# Fitting a minibinder to an avian Sushi domain protein

How do you get a grip on a surface made largely of long, flexible, positively charged side chains and small polar ones? That was the problem at this site on a Sushi domain-containing protein from birds (Neognathae). Lysine, arginine, serine and threonine are all comfortable in water, so a binder has to repay the cost of displacing it.

Target sequence: MYFSCAFCFLAAGCGTPTILSFAELSKEYKNQTVFPVGKTVKYTCQPGYVKHPQISPTIMCLENQTWSEAQEFCKRRRCDHPGEPENGRVIVTTDLFFGSTVNYTCNEGHRLVGTSQRQCVTSSSGPRVRWSGDVPVCQSKYVVAGAEQPDKKPNTARED

Starting minibinder: GYTREEVVKIIEETVKEVAKKFGFKVENVEDEDDELAFEFSSDKIDQEVWVLIDKYDWDVEYWLGKQLIRFAPLENLKEDLEEIFKKVQ

The predicted pose of the binder on its target:
Amino acid sequence: MYFSCAFCFLAAGCGTPTILSFAELSKEYKNQTVFPVGKTVKYTCQPGYVKHPQISPTIMCLENQTWSEAQEFCKRRRCDHPGEPENGRVIVTTDLFFGSTVNYTCNEGHRLVGTSQRQCVTSSSGPRVRWSGDVPVCQSKYVVAGAEQPDKKPNTARED
Amino acid sequence: GYTREEVVKIIEETVKEVAKKFGFKVENVEDEDDELAFEFSSDKIDQEVWVLIDKYDWDVEYWLGKQLIRFAPLENLKEDLEEIFKKVQ
Repeated sequence: MYFSCAFCFLAAGCGTPTILSFAELSKEYKNQTVFPVGKTVKYTCQPGYVKHPQISPTIMCLENQTWSEAQEFCKRRRCDHPGEPENGRVIVTTDLFFGSTVNYTCNEGHRLVGTSQRQCVTSSSGPRVRWSGDVPVCQSKYVVAGAEQPDKKPNTARED
Repeated sequence: GYTREEVVKIIEETVKEVAKKFGFKVENVEDEDDELAFEFSSDKIDQEVWVLIDKYDWDVEYWLGKQLIRFAPLENLKEDLEEIFKKVQ
């Protein structure tokens, strides 16, 4: 019996559970390296994510001794609308979820002061998400500080 | 049944009552379209406690700093928050 089992050192189950970008394995499993067929393991969503209400945050060791594919049981948190500067616009190219970026442009006759891009990120002290940095400022090009620029009249046919 | 505004008001009253009972200060209340969030502090700990409540599913997340420590349904809010405030101090 024992000698037969030594030569039948078939995998007793699955190895280390799948590493996911959006979730980490619950701490109760962190020191376990072999899992029997039929065992389920649980994950906890990373900061910036929230559990999907309808999907169990688990995977199972299948009979072929591989882990089942993880469903998307964590969804990205959504930032609020990032806001627009006076005399400018925000451009949302993808979405407002964690990790996404937005870009800013200024109306004709204004220049952007600050950063032109903000990203939906986790806060420094907690789990909430917010847009990085501040909304930039769209500053008029015709202020005193721009005296080196010619006075640009609205009816000039050049690029405005 | 209760409207969403009535539920939010009851939640706010509940968390503020429990915070006062356990010596936690309510540092911030963020009432967003999709989420209601509370930040609590205490002189006894150097991390903040956060309670985040999904306004669609009414699931509650309890955080100590950036560590998720509990995920539970809203109906257990008072008992869960009491237990957490006791445990982290």

Every structure and binding outcome here was computed, not measured. The starting design, which had no reliable binding pose, was the first reference, meaning the best design so far. Each candidate was built on the current reference and compared with it. Swaps always refer to binder residues.

## Tyrosine for Glu30, leucine for Lys66

With tyrosine in place of Glu30 and leucine in place of Lys66, the candidate was predicted to bind about equally well. Tyr30 lay against target Arg128, and Leu66 against target Ser124 and Gly126. These contacts brought no evident advantage, so the starting design remained the reference.

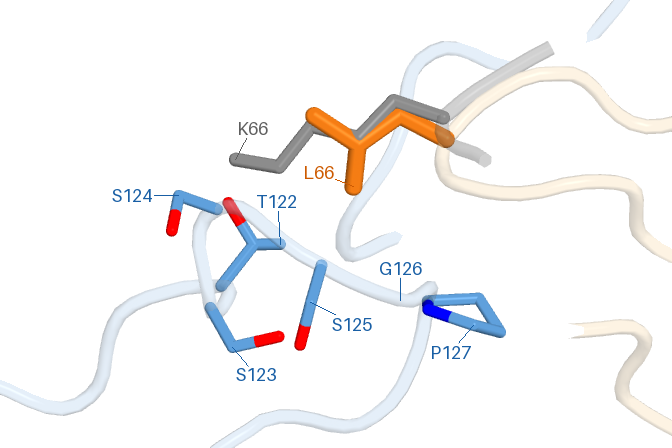
Leucine in place of Lys66 beside target Thr122 through Pro127, with the old side chain gray, the new one orange and target residues blue. Dashes in these pictures mark polar contacts in a single prediction; only those that persist from model to model count as bonds in the text.

## Histidine for Glu48, alanine for Leu68

Histidine in place of Glu48, with alanine in place of Leu68, gave a far stronger predicted binder. A credible pose emerged, with loop residue His48 against target Ser125 and strand residue Ala68 grazing target Lys27 and Thr44. Trimming the leucine may have let the surfaces meet, though either swap could have been responsible. This became the reference.

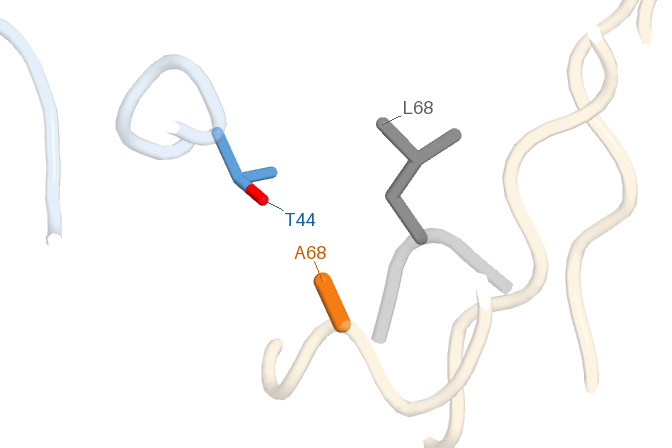
Alanine in place of Leu68, with target Thr44.

## Aspartate for Glu30 and Glu39

Putting aspartate in place of both Glu30 and Glu39 tightened the predicted hold. Of these shortened strand residues, Asp30 kept its packing and salt bridge with target Arg128, while Asp39 lost a hydrogen bond to target Ser125. Binder Trp63 left target Thr44, and binder Glu32 no longer sat near target Asp80. Relief of that repulsion may have helped. Both swaps were kept.

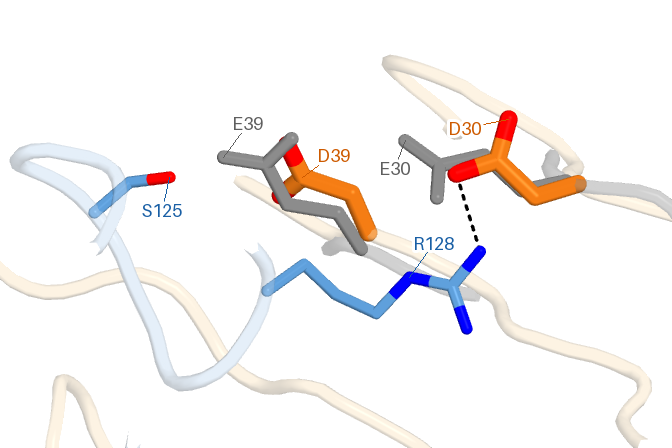
Aspartates in place of Glu30 and Glu39, with target Ser125 and Arg128.

## Proline for Asp34, isoleucine for Ala68

The candidate with proline in place of Asp34 and isoleucine in place of Ala68 was predicted to bind worse. Pro34 gave its loop a new contact with target Pro53, and Ile68 pressed more fully on target Thr44. Binder Glu32 gained a salt bridge to target Arg77, but Asp30 lost its bridge to target Arg128, and Ala37 and Trp50 lost packing. The interface apparently shifted at a net cost, and both swaps were dropped.

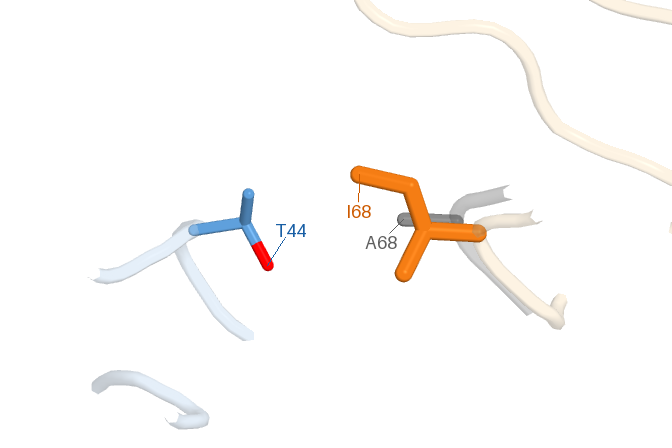
Isoleucine in place of Ala68, with target Thr44.

## Glutamate for Asp54, alanine for Lys66

With glutamate in place of Asp54 and alanine in place of Lys66, the modelled binder was far weaker than the reference and had no dependable pose. Asp54 had formed a salt bridge with target Lys51. Loop residue Lys66 had hydrogen-bonded to target Thr122 and the Ser123 backbone while lying along Ser124 and Gly126. Alanine cannot supply those side-chain bonds, though the longer acid may also have hurt.

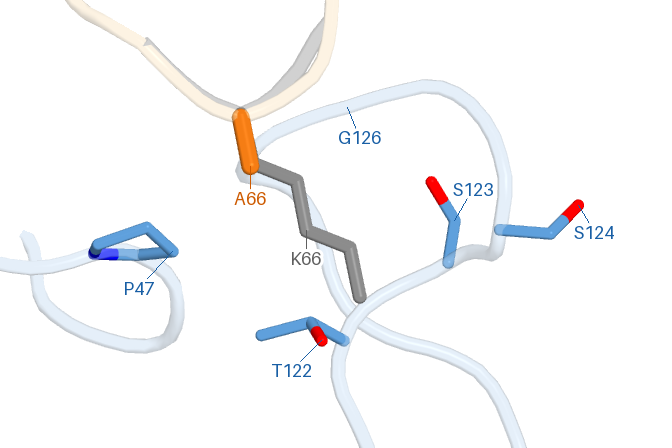
Alanine in place of Lys66, laid onto the earlier design's pose, with target Pro47, Thr122, Ser123, Ser124 and Gly126.

## Threonine for Lys66, glutamate for Ala68

Threonine in place of Lys66, plus glutamate in place of Ala68, left the predicted grip far looser, with no trustworthy pose. Threonine may have been too short to reach lysine's partners, and glutamate put a larger, charged group where alanine had skimmed target Thr44. Neither swap was kept.

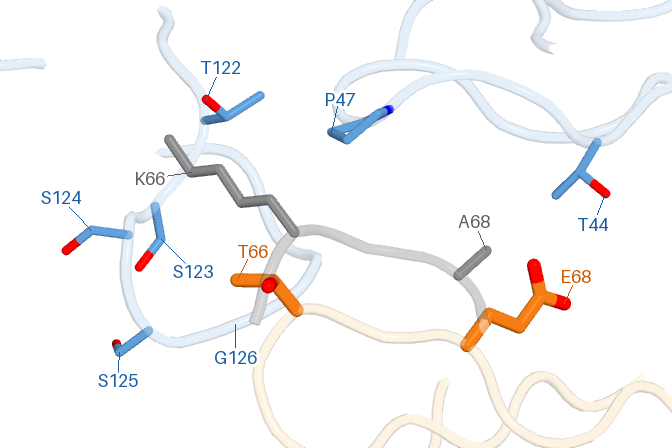
Threonine in place of Lys66 and glutamate in place of Ala68, with target Thr44, Pro47 and Thr122 through Gly126.

## Alanine for Phe71

Alanine in place of Phe71 improved predicted binding. The phenylalanine, on a strand, had rested on target Lys42, whereas alanine made no lasting contact. Elsewhere, binder Asp59 gained a salt bridge to Lys42, Trp50 hydrogen-bonded to target Ser125, and Trp63 returned to target Thr44. Removing the ring plausibly freed the lysine and let the interface settle. This candidate became the reference.

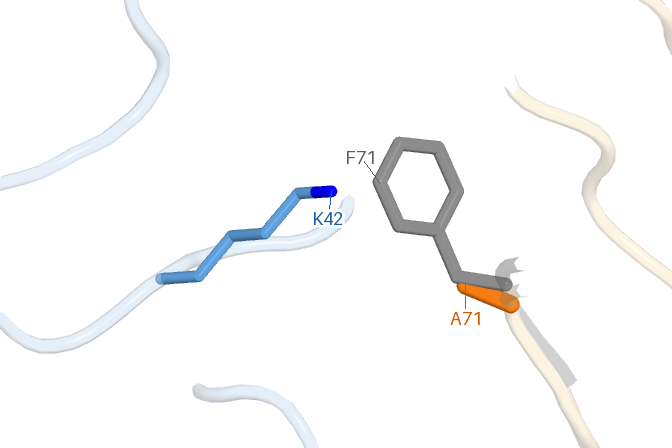
Alanine in place of Phe71, with target Lys42.

## Tyrosine for Glu35, tryptophan for Ala68

With tyrosine in place of Glu35 and tryptophan in place of Ala68, the candidate was expected to bind far more weakly than the reference. No reliable pose remained. Strand residue Glu35 had bridged target Arg77 and Arg128, and Ala68 had by now nestled against target Thr44. Lost charge, added bulk or both could have explained the result.

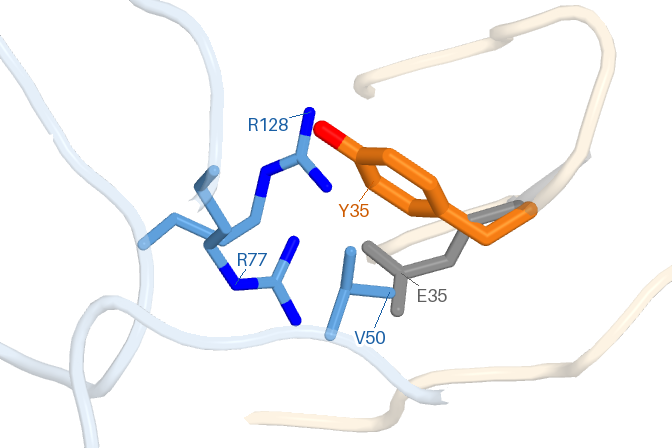
Tyrosine in place of Glu35, laid onto the earlier design's pose, with target Val50, Arg77 and Arg128.

## Asparagine for His48

Asparagine in place of His48 loosened the predicted hold. Both side chains touched target Ser125, but binder Trp50 lost its hydrogen bond to that serine. The histidine ring may have helped keep the two aligned, and it stayed.

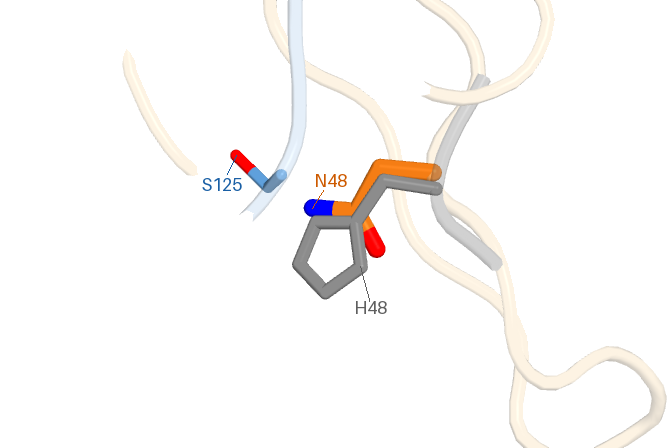
Asparagine in place of His48, with target Ser125.

## Tryptophan for Glu35, tyrosine for Leu52

The candidate with tryptophan in place of Glu35 and tyrosine in place of Leu52 bound far worse in the prediction, without a convincing pose. The acid that had paired with both target arginines was gone. Leu52, on a strand, had fitted against target Pro127 and Arg128, where tyrosine may have been too large. Both swaps were discarded.

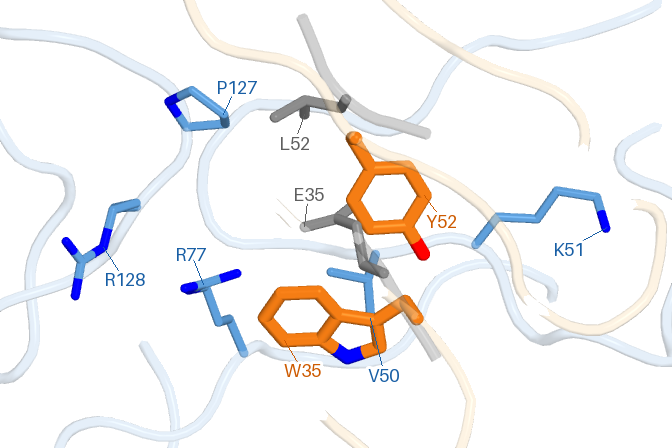
Tryptophan in place of Glu35 and tyrosine in place of Leu52, with target Val50, Lys51, Arg77, Pro127 and Arg128.

## Tyrosine for Glu35

Tyrosine in place of Glu35, on its own, gave a far weaker predicted binder than the reference, again without a settled pose. This swap was therefore damaging even without tryptophan at 68. Aromatic rings can stack on arginine, but here they apparently could not replace a carboxylate shared by target Arg77 and Arg128. Glu35 stayed.

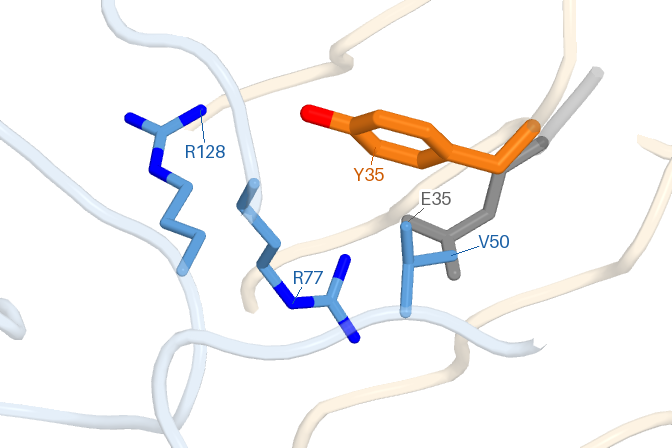
Tyrosine in place of Glu35, with target Val50, Arg77 and Arg128.

## Alanine for Gly65, aspartate for Ala71

Alanine in place of Gly65, with aspartate in place of Ala71, made the modelled hold tighter. Loop position 65 only brushed target Ser125, Gly126 and Pro127, before and after. Asp71 added a salt bridge to target Lys42, the more visible explanation, although alanine could also have stiffened the loop. Both swaps entered the reference.

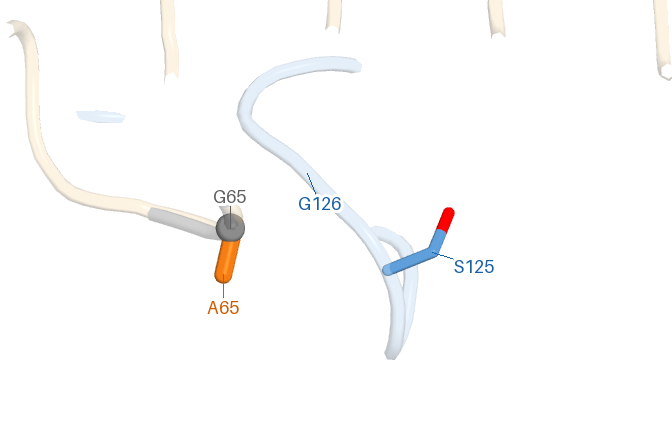
Alanine in place of Gly65, with target Ser125 and Gly126.

## Tyrosine for Lys66 and Gln67

With tyrosine in place of both Lys66 and Gln67, predicted binding was worse. Tyr66 packed against target Pro47, Ser125 and Gly126 and hydrogen-bonded to the Ser123 and Ser124 backbone, but lost lysine's bond to Thr122. Tyr67 gave up a faint contact with target Lys27. The contacts did not clearly explain the decline, and the reference stood.

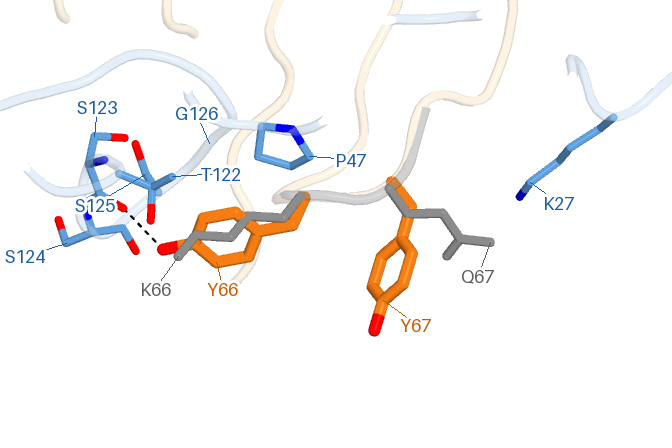
Tyrosines in place of Lys66 and Gln67, with target Lys27, Pro47 and Thr122 through Gly126.

## Valine for Ala37, asparagine for Asp71

Valine in place of Ala37, with asparagine in place of Asp71, was predicted to be weaker than the reference. Strand position 37 still touched target Arg128, but binder Asp30 lost its packing there and Glu35 its salt bridge, perhaps through crowding. Neutral Asn71 offered target Lys42 only a hydrogen bond, and binder Asp34 lost a bridge to target Lys75. Neither swap was retained.

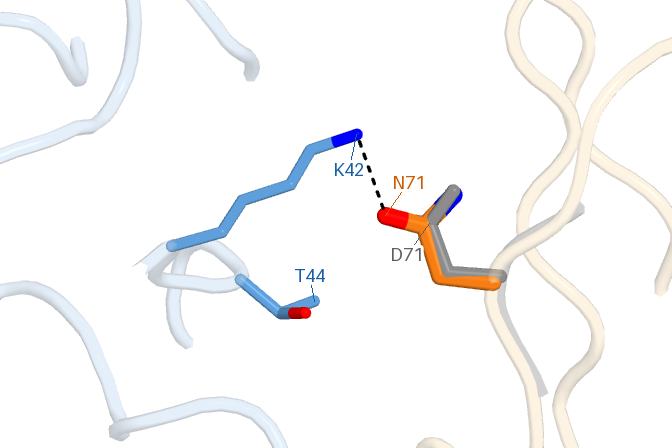
Asparagine in place of Asp71, with target Lys42 and Thr44.

## Glutamate for Asp30, phenylalanine for Trp63

Glutamate in place of Asp30, plus phenylalanine in place of Trp63, made the computed grip far looser. Glu30 preserved the contacts with target Arg128. Strand residue Trp63 had spanned target Thr44, Pro47 and Pro127, whereas phenylalanine reached only Pro127, and binder Trp50 lost its hydrogen bond to target Ser125. The smaller ring was the likelier cause, though it was not tested alone. Both swaps were dropped.

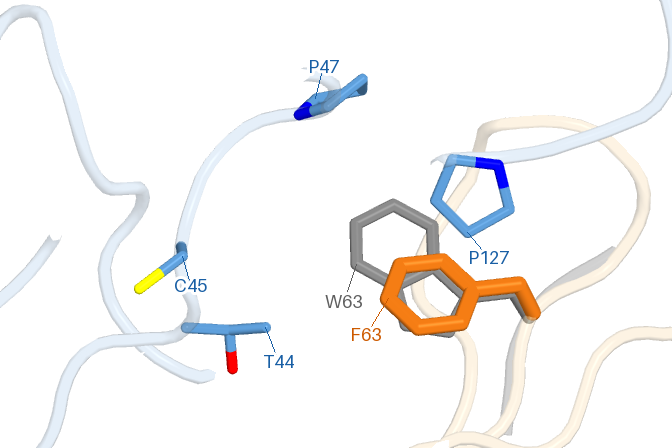
Phenylalanine in place of Trp63, with target Thr44, Cys45, Pro47 and Pro127.

## What this target wants from a binder

The best design carried Asp30, Asp39, His48, Ala65, Ala68 and Asp71. It had a confidently modelled interface and was predicted to bind far better than the start.

Final sequence: GYTREEVVKIIEETVKEVAKKFGFKVENVDDEDDELAFDFSSDKIDQHVWVLIDKYDWDVEYWLAKQAIRDAPLENLKEDLEEIFKKVQ

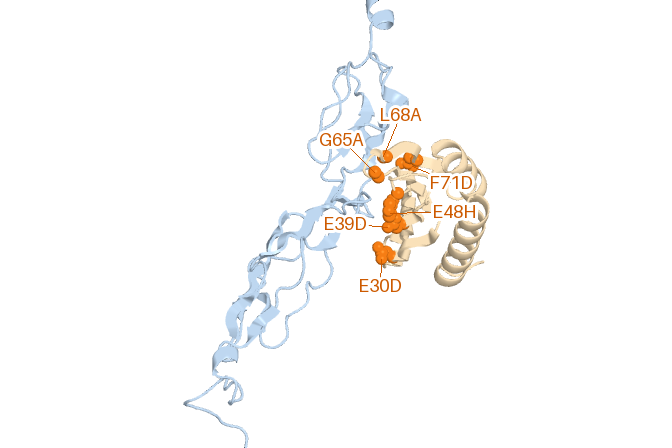
The final complex, with the target pale blue, the binder pale orange and side chains that differ from the start as orange spheres.

The predictions favored acids facing the target's positive charges. Binder Glu35 bridged target Arg77 and Arg128, with Asp30 and Glu32 also engaging Arg128. Asp34 met target Lys75, Asp54 met Lys51, and Asp59 and Asp71 shared Lys42.

They also favored broad rings and hydrogen-bond donors along the target's serine-rich loop. Binder Trp50 covered Ser125 through Arg128, His48 touched Ser125, Lys66 reached Thr122 and Ser123, and Trp63 linked Pro127 with Thr44 and Pro47. Binder Ala37 and Leu52 supplied compact packing against target Arg128, and Tyr56 rested on Pro53.

The clearest things to avoid, each predicted from a single swap, were tyrosine at binder position 35, asparagine at 48 and phenylalanine at 71. Paired swaps argued more tentatively against replacing Lys66, shrinking Trp63, or enlarging Ala37, Leu52 or Ala68.